Nanobody mutants against KhpA

The target was the bacterial RNA-binding protein KhpA: MFKELVEQIAKAIADHPDKVQVTEVVGERTCVLELRVAPEDLGKIIGRQGRTARAIRTILSAAATKQGKRAVLEILE

The starting nanobody, numbered sequentially along its chain, was: EVQLLESGGGLVQPGGSLRLSCAASGRTFDIYAMGWFRQAPGKGREFVATISVIRGSTYYGDSVKGRFTISRDNSKNTAYLQMNSLRAEDTAVYYCAASEISIIGFYSEEYYDYWGQGTQVTVSS

Here is the predicted structure of the unmutated complex.
């Protein structure tokens, strides 16, 4: 569920949606979403001052609350 | 929200070692990527190290790579910075920082939401 949510948002933003990869890493009460994008898409995903990345995290956090969980976004090259 | 408190700073001779601690209180510590930054007199904050949330992957600034080690102990809600082979240019106020977002390749202070008050490290003969 969280994996697909992050994938769809990132693919909508990226110039290379085929390079978007999301891995879900599960901790005890925390789920980490590892988002990988093409290097040339990093700026778009992050946004000025991290604004885009923070927006994605906010949406992810709201979805995680529905499941009674905490979710963390990590953005990787 | 999380509150961060650094400790372990002090005066040390060149070549010496020091271990900084960052105690976290408030929300569950294990949801945060933890980082260390430093600010030398008259300079902006410089990225030192970060450690990821679950996998514990570590990343270092070029000036400290090979000499400093970041770690975390989630059972104690504490992050650590082991500083070895200290040099005069390591003199700075060291800040602990926390974020729910980790962005590889962009270790700017603007991506960290929570900050400690800082602890002074002075490397001098």
């Amino acid at each position: 569920m969280f994996k697909e949510l992050v994938e769809q948002i990132a693919k909508a933003i990226a110039d290379h949606p085929d390079k978007v990869q999301v891995t879900e890493v599960v901790g005890e009460r925390t789920c980490v979403l590892e988002l990988r994008v093409a290097p040339e898409d990093l700026g778009k995903i992050i946004g000025r001052q991290g604004r885009t990345a923070r927006a994605i995290r906010t949406i992810l956090s709201a979805a995680a609350t529905k499941q009674g969980k905490r979710a963390v976004l990590e953005i990787l090259e | 929200e999380v509150q961060l408190l650094e400790s372990g700073g002090g005066l040390v001779q060149p070549g010496g070692s020091l271990r900084l601690s960052c105690a976290a209180s408030g929300r569950t510590f294990d949801i945060y990527a933890m980082g260390w930054f430093r600010q030398a007199p008259g300079k902006g904050r410089e990225f030192v190290a970060t450690i990821s949330v679950i996998r514990g992957s570590t990343y270092y600034g070029d000036s400290v790579k090979g000499r400093f080690t970041i770690s975390r102990d989630n059972s104690k809600n504490t992050a650590y910075l082991q500083m070895n082979s200290l040099r005069a240019e390591d003199t700075a106020v060291y800040y602990c920082a926390a974020s729910e977002i980790s962005i590889i390749g962009f270790y700017s202070e603007e991506y960290y939401d929570y900050w400690g008050q800082g602890t002074q490290v002075t490397v001098s003969s």

All structures and binding effects here were predicted, not measured, and may be mistaken.

1. The first mutation was Ser102 to Tyr, in the nanobody's CDR3. The serine lay against target Glu74, and its backbone hydrogen-bonded to those of target Leu73 and Ile75. Predicted binding was unchanged, so the starting design remained the reference for comparison. Tyrosine kept these contacts and reached target Leu76, but losses at target Val25 and Gln49 may have offset the gain.

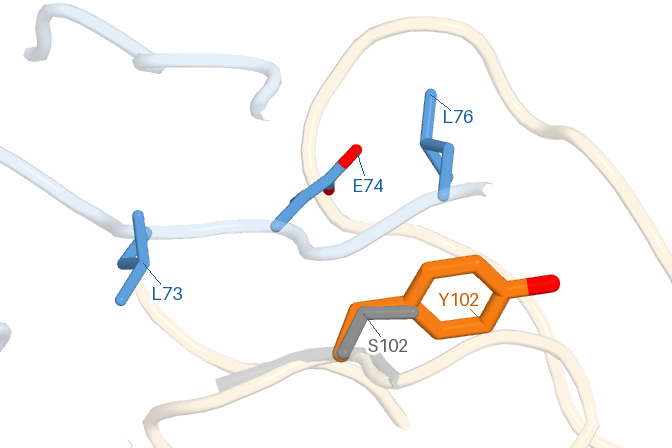
Ser102 to Tyr beside target Leu73, Glu74 and Leu76, with the old side chain gray, the new one orange and target residues blue. These views use one predicted model apiece and draw its polar contacts as dashes; some don't hold up in repeat predictions, and the text doesn't count them.

2. Ser102 to Tyr was next paired with Ile31 to Met in CDR1, where the isoleucine touched target Thr30, Arg70 and Val72. The modelled interaction was about as strong as before, and neither mutation was kept. Methionine held target Arg70 and Val72 but let go of Thr30, while Tyr102 lacked the backbone bond to target Leu73. One hydrophobic side chain seemed to stand in for another at position 31.

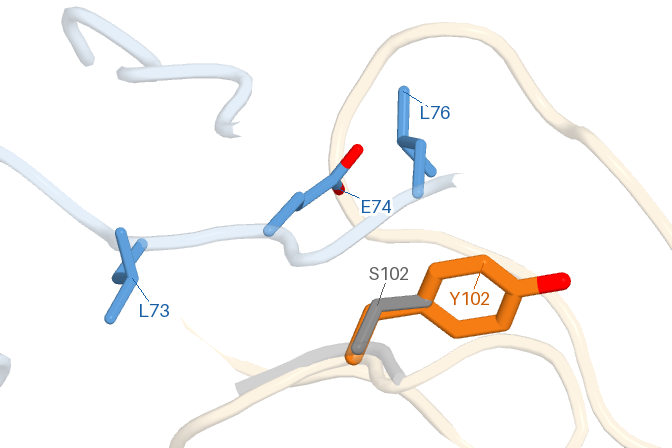
Ser102 to Tyr with target Leu73, Glu74 and Leu76.

3. This mutant combined Ser102 to Tyr with Ile54 to Leu in CDR2. The isoleucine had rested on target Val25 and Val32. Predicted binding was again unchanged, and the reference stood. Leucine touched only target Val32, and Tyr102 retained target Glu74 and the backbone bond to Ile75. Exchanging two hydrophobic isomers probably altered the chemistry too little to matter here.

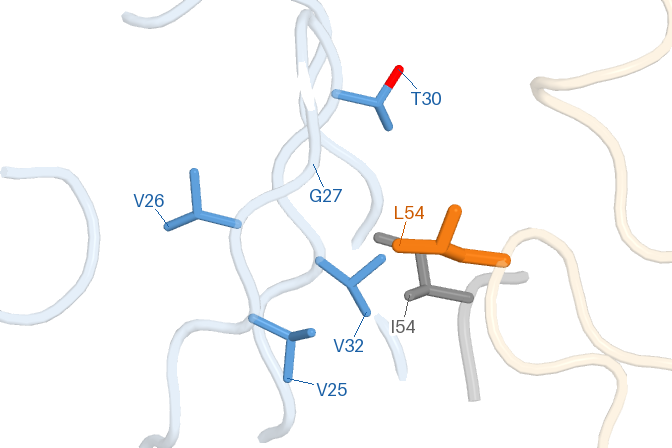
Ile54 to Leu with target Val25, Val26, Gly27, Thr30 and Val32.

4. Ile31 to Met and Ile54 to Leu were joined by Ser57 to Arg, at a CDR2 position that had no lasting contact with the target. Predicted binding improved, and this mutant became the reference. The nanobody's Arg57 formed a salt bridge with target Glu34 and leaned on Leu76, although it came near the like charge of target Arg36. Leu54 covered target Val25, Gly27 and Val32, Met31 touched target Arg70 and Val72, and nanobody Asp30 gained a hydrogen bond to target Thr30. The new salt bridge was a plausible contributor, but the arginine was never tested alone.

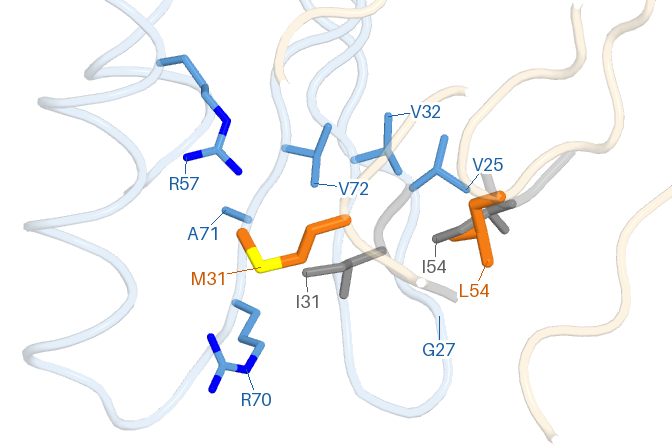
Ile54 to Leu and Ile31 to Met with target Val25, Gly27, Val32, Arg57, Arg70, Ala71 and Val72.

5. Phe106 to Lys replaced a CDR3 ring that lay against target Leu42. The modelled interaction got neither stronger nor weaker, so phenylalanine stayed. Lysine touched target Ile46 instead. Its long hydrocarbon stem can cover a nonpolar surface while its charge remains in water, which may have made this an even trade.

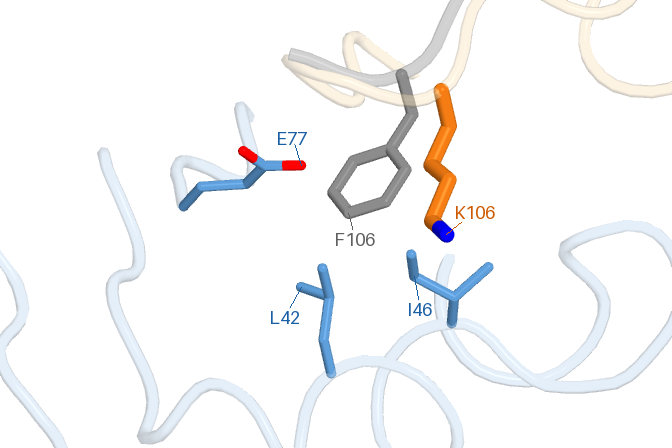
Phe106 to Lys with target Leu42, Ile46 and Glu77.

6. Three mutations came together: Met31 to Ile, Ser52 to Arg in CDR2, and Phe106 to Leu. Met31 had contacted target Arg70 and Val72, Ser52 had only grazed target Glu74, and Phe106 had met target Leu42. Predicted binding was reduced, and the mutant was dropped. Arg52 made a salt bridge with target Glu74 and a hydrogen bond to the backbone of Ile75, but the nanobody shifted. Ile31 and Leu106 had no persistent contacts, and its Val53 and Leu54 left target Val72 and Val32, respectively. Accommodating the arginine may have cost this hydrophobic fit, though no mutation was isolated.

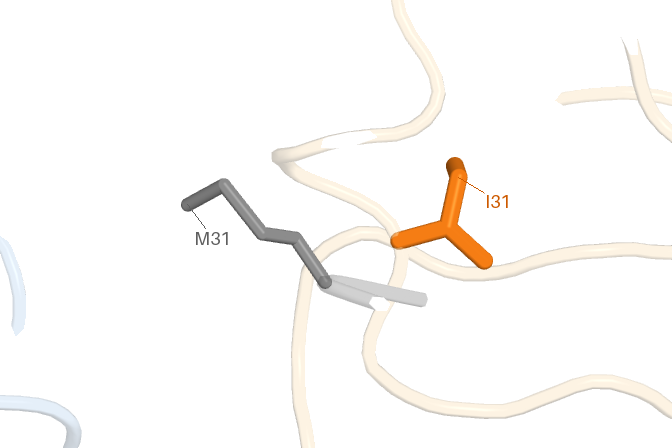
Met31 to Ile, with the old nanobody laid onto the new pose and no target residue near enough to draw.

7. Ile104 to Val shortened a CDR3 residue that touched target Leu76 and shared a backbone hydrogen bond with target Ile75. Predicted binding was unchanged, and the mutation was not adopted. Valine preserved both contacts, suggesting that the extra carbon of isoleucine contributed little.

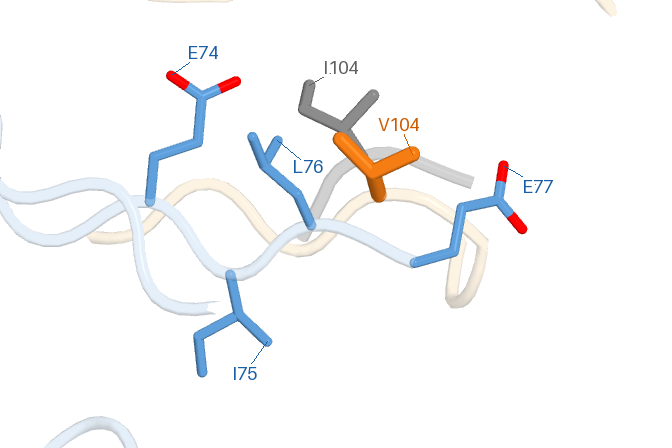
Ile104 to Val with target Glu74, Ile75, Leu76 and Glu77.

8. Its neighbour in CDR3 was tested with Ile103 to Leu. The isoleucine sat against target Ile46. The modelled interaction held level, leaving the reference in place. Leucine contacted both target Ile46 and Ile75, while nanobody Tyr111 lost its own contact with Ile46. This nonpolar patch apparently accepted either isomer.

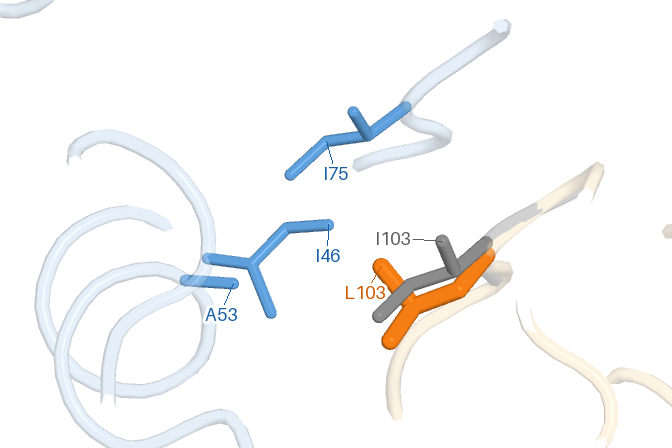
Ile103 to Leu with target Ile46, Ala53 and Ile75.

9. Asp30 to Gly, in CDR1, was combined with Ser102 to Arg. The aspartate had hydrogen-bonded to target Thr30. The serine had touched and hydrogen-bonded to target Glu74, besides pairing with the backbone of Leu73 and Ile75. Predicted binding was reduced, and both mutations were discarded. The nanobody could not be placed reliably, so there were no new contacts to interpret. Glycine may have loosened CDR1, or arginine may have disturbed the backbone pairing, although size alone was an unlikely cause because tyrosine had fitted there.

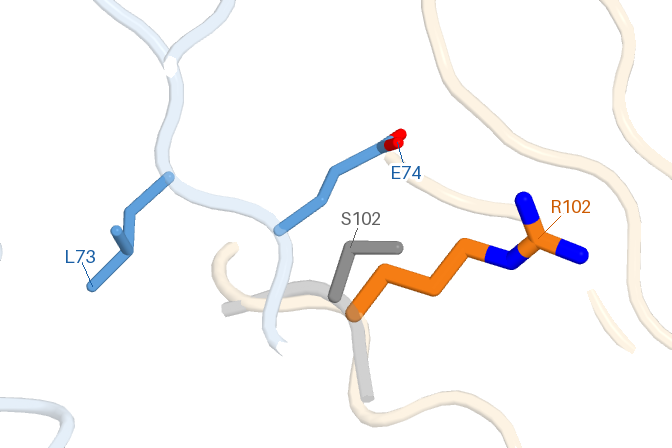
Ser102 to Arg with target Leu73 and Glu74.

10. Leu54 to Trp and Tyr59 to Ser both altered CDR2. The leucine covered target Val25, Gly27 and Val32, whereas the tyrosine made no consistent contact. Predicted binding was unchanged, and neither was carried forward. Tryptophan kept both target valines and gained a backbone hydrogen bond to target Glu74, while Ser59 stayed clear. Nanobody Arg55 lost its salt bridge with target Glu34, and Asp30 its bond to target Thr30. There seemed to be room for a large ring, with gains and losses roughly cancelling.

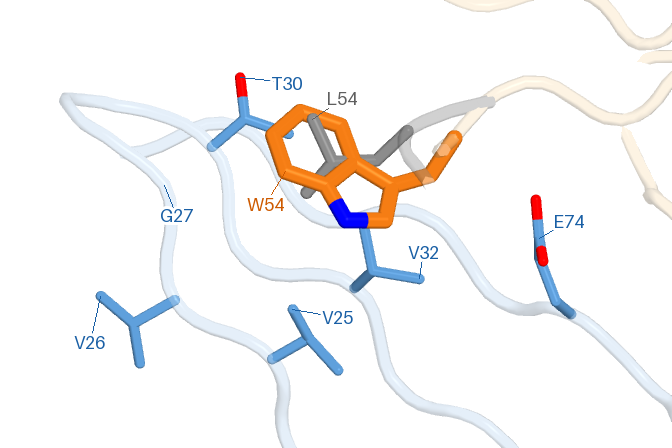
Leu54 to Trp with target Val25, Val26, Gly27, Thr30, Val32 and Glu74.

11. The next mutant carried Ile101 to Asp and Ile103 to Tyr in CDR3. Ile101 had nestled against Ala53, Arg54 and Arg57 on a target helix, and Ile103 against target Ile46. The modelled interaction got weaker, and the reference was retained. No dependable binding arrangement emerged. Aspartate might look suited to two arginines, but their stems offer a nonpolar surface, and burying a charge is costly. That penalty, crowding by the tyrosine, or both could have been responsible.

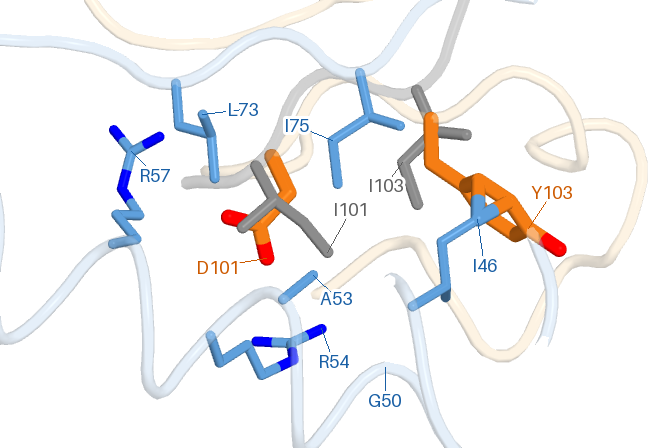
Ile101 to Asp and Ile103 to Tyr with target Ile46, Gly50, Ala53, Arg54, Arg57, Leu73 and Ile75.

12. Phe106 to Met put a flexible chain in place of the ring touching target Leu42. Predicted binding was unchanged, and the mutation was set aside. Methionine found no stable partner, and nanobody Ser102 lost its hydrogen bond to target Glu74. The ring's contact with target Leu42 therefore appeared dispensable.

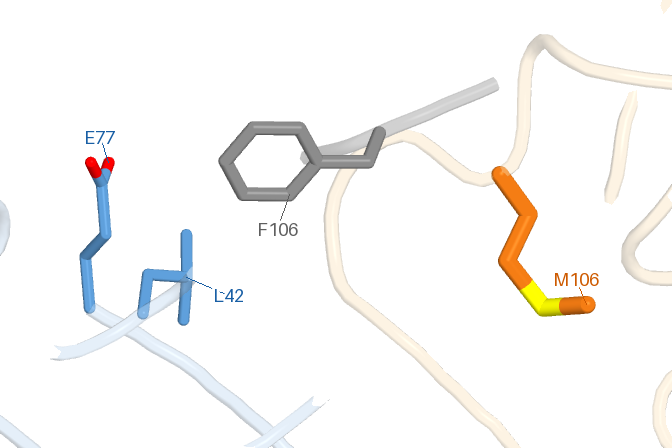
Phe106 to Met with target Leu42 and Glu77.

13. Ser102 to Tyr returned, this time with Ile104 to Gly. Both old residues paired with the backbone of target Ile75, with the serine also engaging target Leu73 and Glu74 and the isoleucine touching Leu76. The modelled interaction got stronger, making this the new reference. Tyr102 kept the backbone bonds and spread over target Glu74 and Leu76, while Gly104 kept only its backbone bond. Nanobody Gly105 gained a backbone hydrogen bond to target Glu77, and Glu100 regained a salt bridge with target Arg57. Tyrosine had brought no benefit earlier, so it may have needed the loop freedom of glycine or the mutations already adopted.

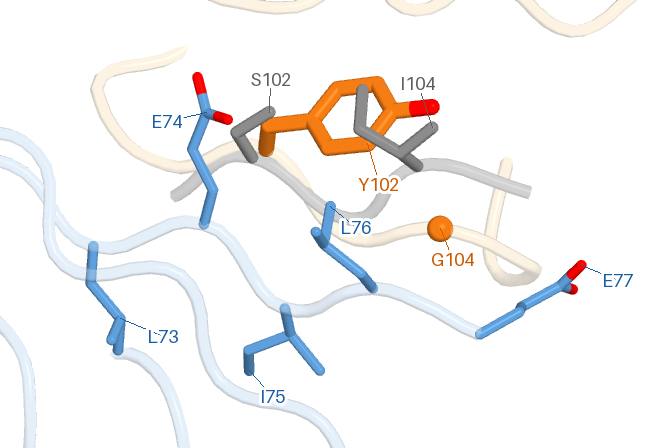
Ser102 to Tyr and Ile104 to Gly with target Leu73, Glu74, Ile75, Leu76 and Glu77.

14. Gly104 to Phe placed a ring where the sole contact had been the backbone bond to target Ile75. Predicted binding improved, and the mutant took over as the reference. Phenylalanine preserved that bond and lay across target Leu76 and Glu77, while nanobody Leu54 regained target Val25 and Gly27. Covering the end of the target chain probably helped, enough to outweigh losing the Gly105 bond and Glu100 salt bridge just gained.

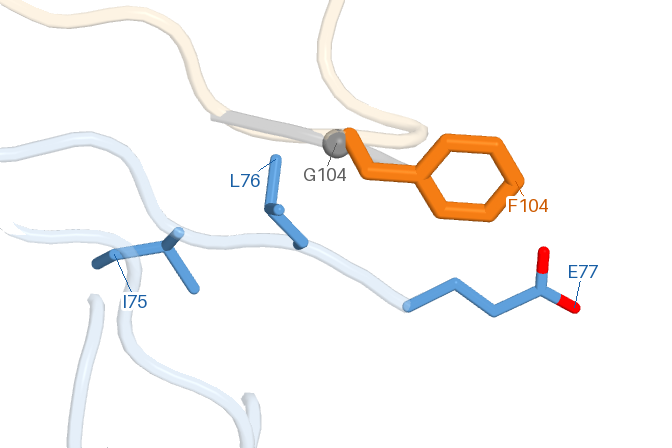
Gly104 to Phe with target Ile75, Leu76 and Glu77.

15. Phe106 to Lys was tried again, in a reference where the phenylalanine now touched target Ile46. This time the modelled interaction got stronger, and lysine was carried into the new reference. It too rested on target Ile46, and nothing else changed, so the contacts did not explain the gain. Comparison with mutant 5 suggested that the effect depended on the reshaped CDR3.

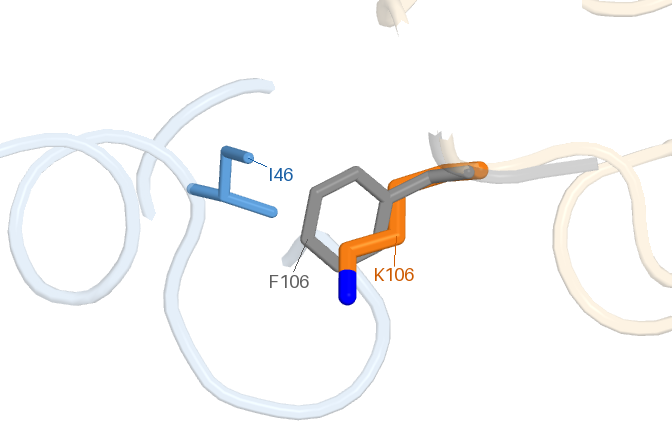
Phe106 to Lys with target Ile46.

16. This mutant combined Met31 to Phe, Leu54 to Phe and Phe104 to Met. The old residues had touched target Arg70 and Val72, target Val25, Gly27 and Val32, and target Leu76 and Glu77, respectively. Predicted binding was greatly reduced, and the reference stayed. Met104 kept the ring's contacts, but Phe31 lost target Val72, and Phe54 lost target Gly27 while gaining a backbone bond to Glu74. Nanobody Arg27 and Asp30 lost their hydrogen bonds to target Arg70 and Thr30. Since tryptophan had been tolerated at position 54, displacement of CDR1 by Phe31 was one possibility, but the blame could not be assigned.

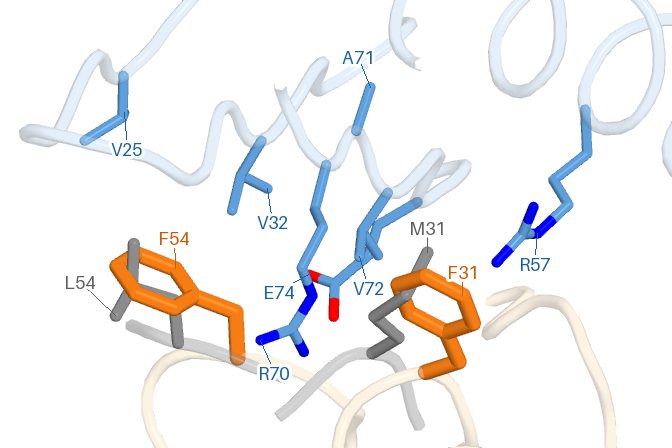
Leu54 to Phe and Met31 to Phe with target Val25, Val32, Arg57, Arg70, Ala71, Val72 and Glu74.

17. Tyr111 to Pro changed a CDR3 residue that lay against target Gln49 and made a backbone hydrogen bond to target Arg54. The modelled interaction got much weaker, and tyrosine was retained. Proline kept the hydrogen bond but lost target Gln49, and distant contacts went too, including nanobody Arg27 with target Arg70 and Leu54 with target Val25. Mutant 1 had lost the Gln49 contact without a net penalty, so proline's rigid backbone, or the missing ring's support, may have distorted the loop.

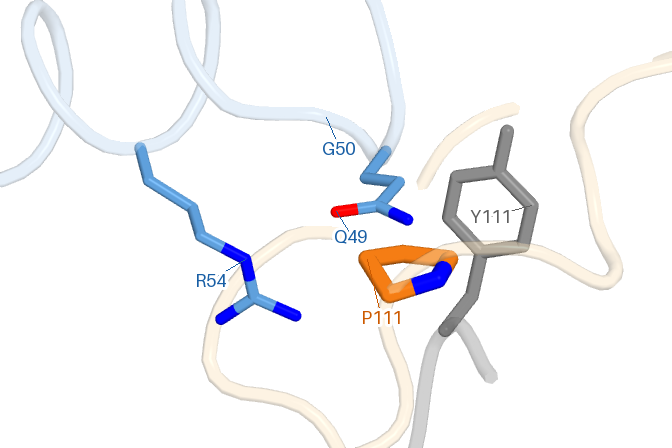
Tyr111 to Pro with target Gln49, Gly50 and Arg54.

Mutant 15 was the best design overall, with greatly improved predicted binding over the start and a confidently modelled interface. It carried Ile31 to Met, Ile54 to Leu, Ser57 to Arg, Ser102 to Tyr, Ile104 to Phe and Phe106 to Lys.

Its sequence was: EVQLLESGGGLVQPGGSLRLSCAASGRTFDMYAMGWFRQAPGKGREFVATISVLRGRTYYGDSVKGRFTISRDNSKNTAYLQMNSLRAEDTAVYYCAASEIYIFGKYSEEYYDYWGQGTQVTVSS

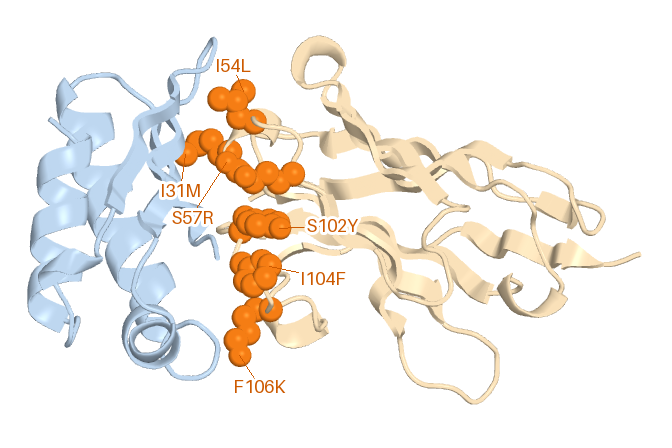
The whole final complex, with the target pale blue, the nanobody pale orange and side chains differing from the start as orange spheres.

The predictions favored a CDR3 whose backbone paired with the target strand at Ile75, with aromatic side chains at nanobody positions 102 and 104 covering target Glu74, Leu76 and Glu77. They favored aliphatic residues at 101 and 103, facing target Ala53, Arg54 and Ile46, along with tyrosine at 111 and, in the final loop, lysine at 106. Nanobody Met31, Val53 and Leu54 supplied hydrophobic cover for target Val25, Val32 and Val72. Around this core, nanobody Arg55 and Arg57 paired with target Glu34, Asp30 with target Arg70, and Asp113 with target Arg54.

The clearest thing to avoid was proline at nanobody position 111. Predicted binding also fell with Asp101 plus Tyr103, with Gly30 plus Arg102, and with the triple mutants containing Arg52 or Phe31, although those warnings applied to the combinations and not to any single residue.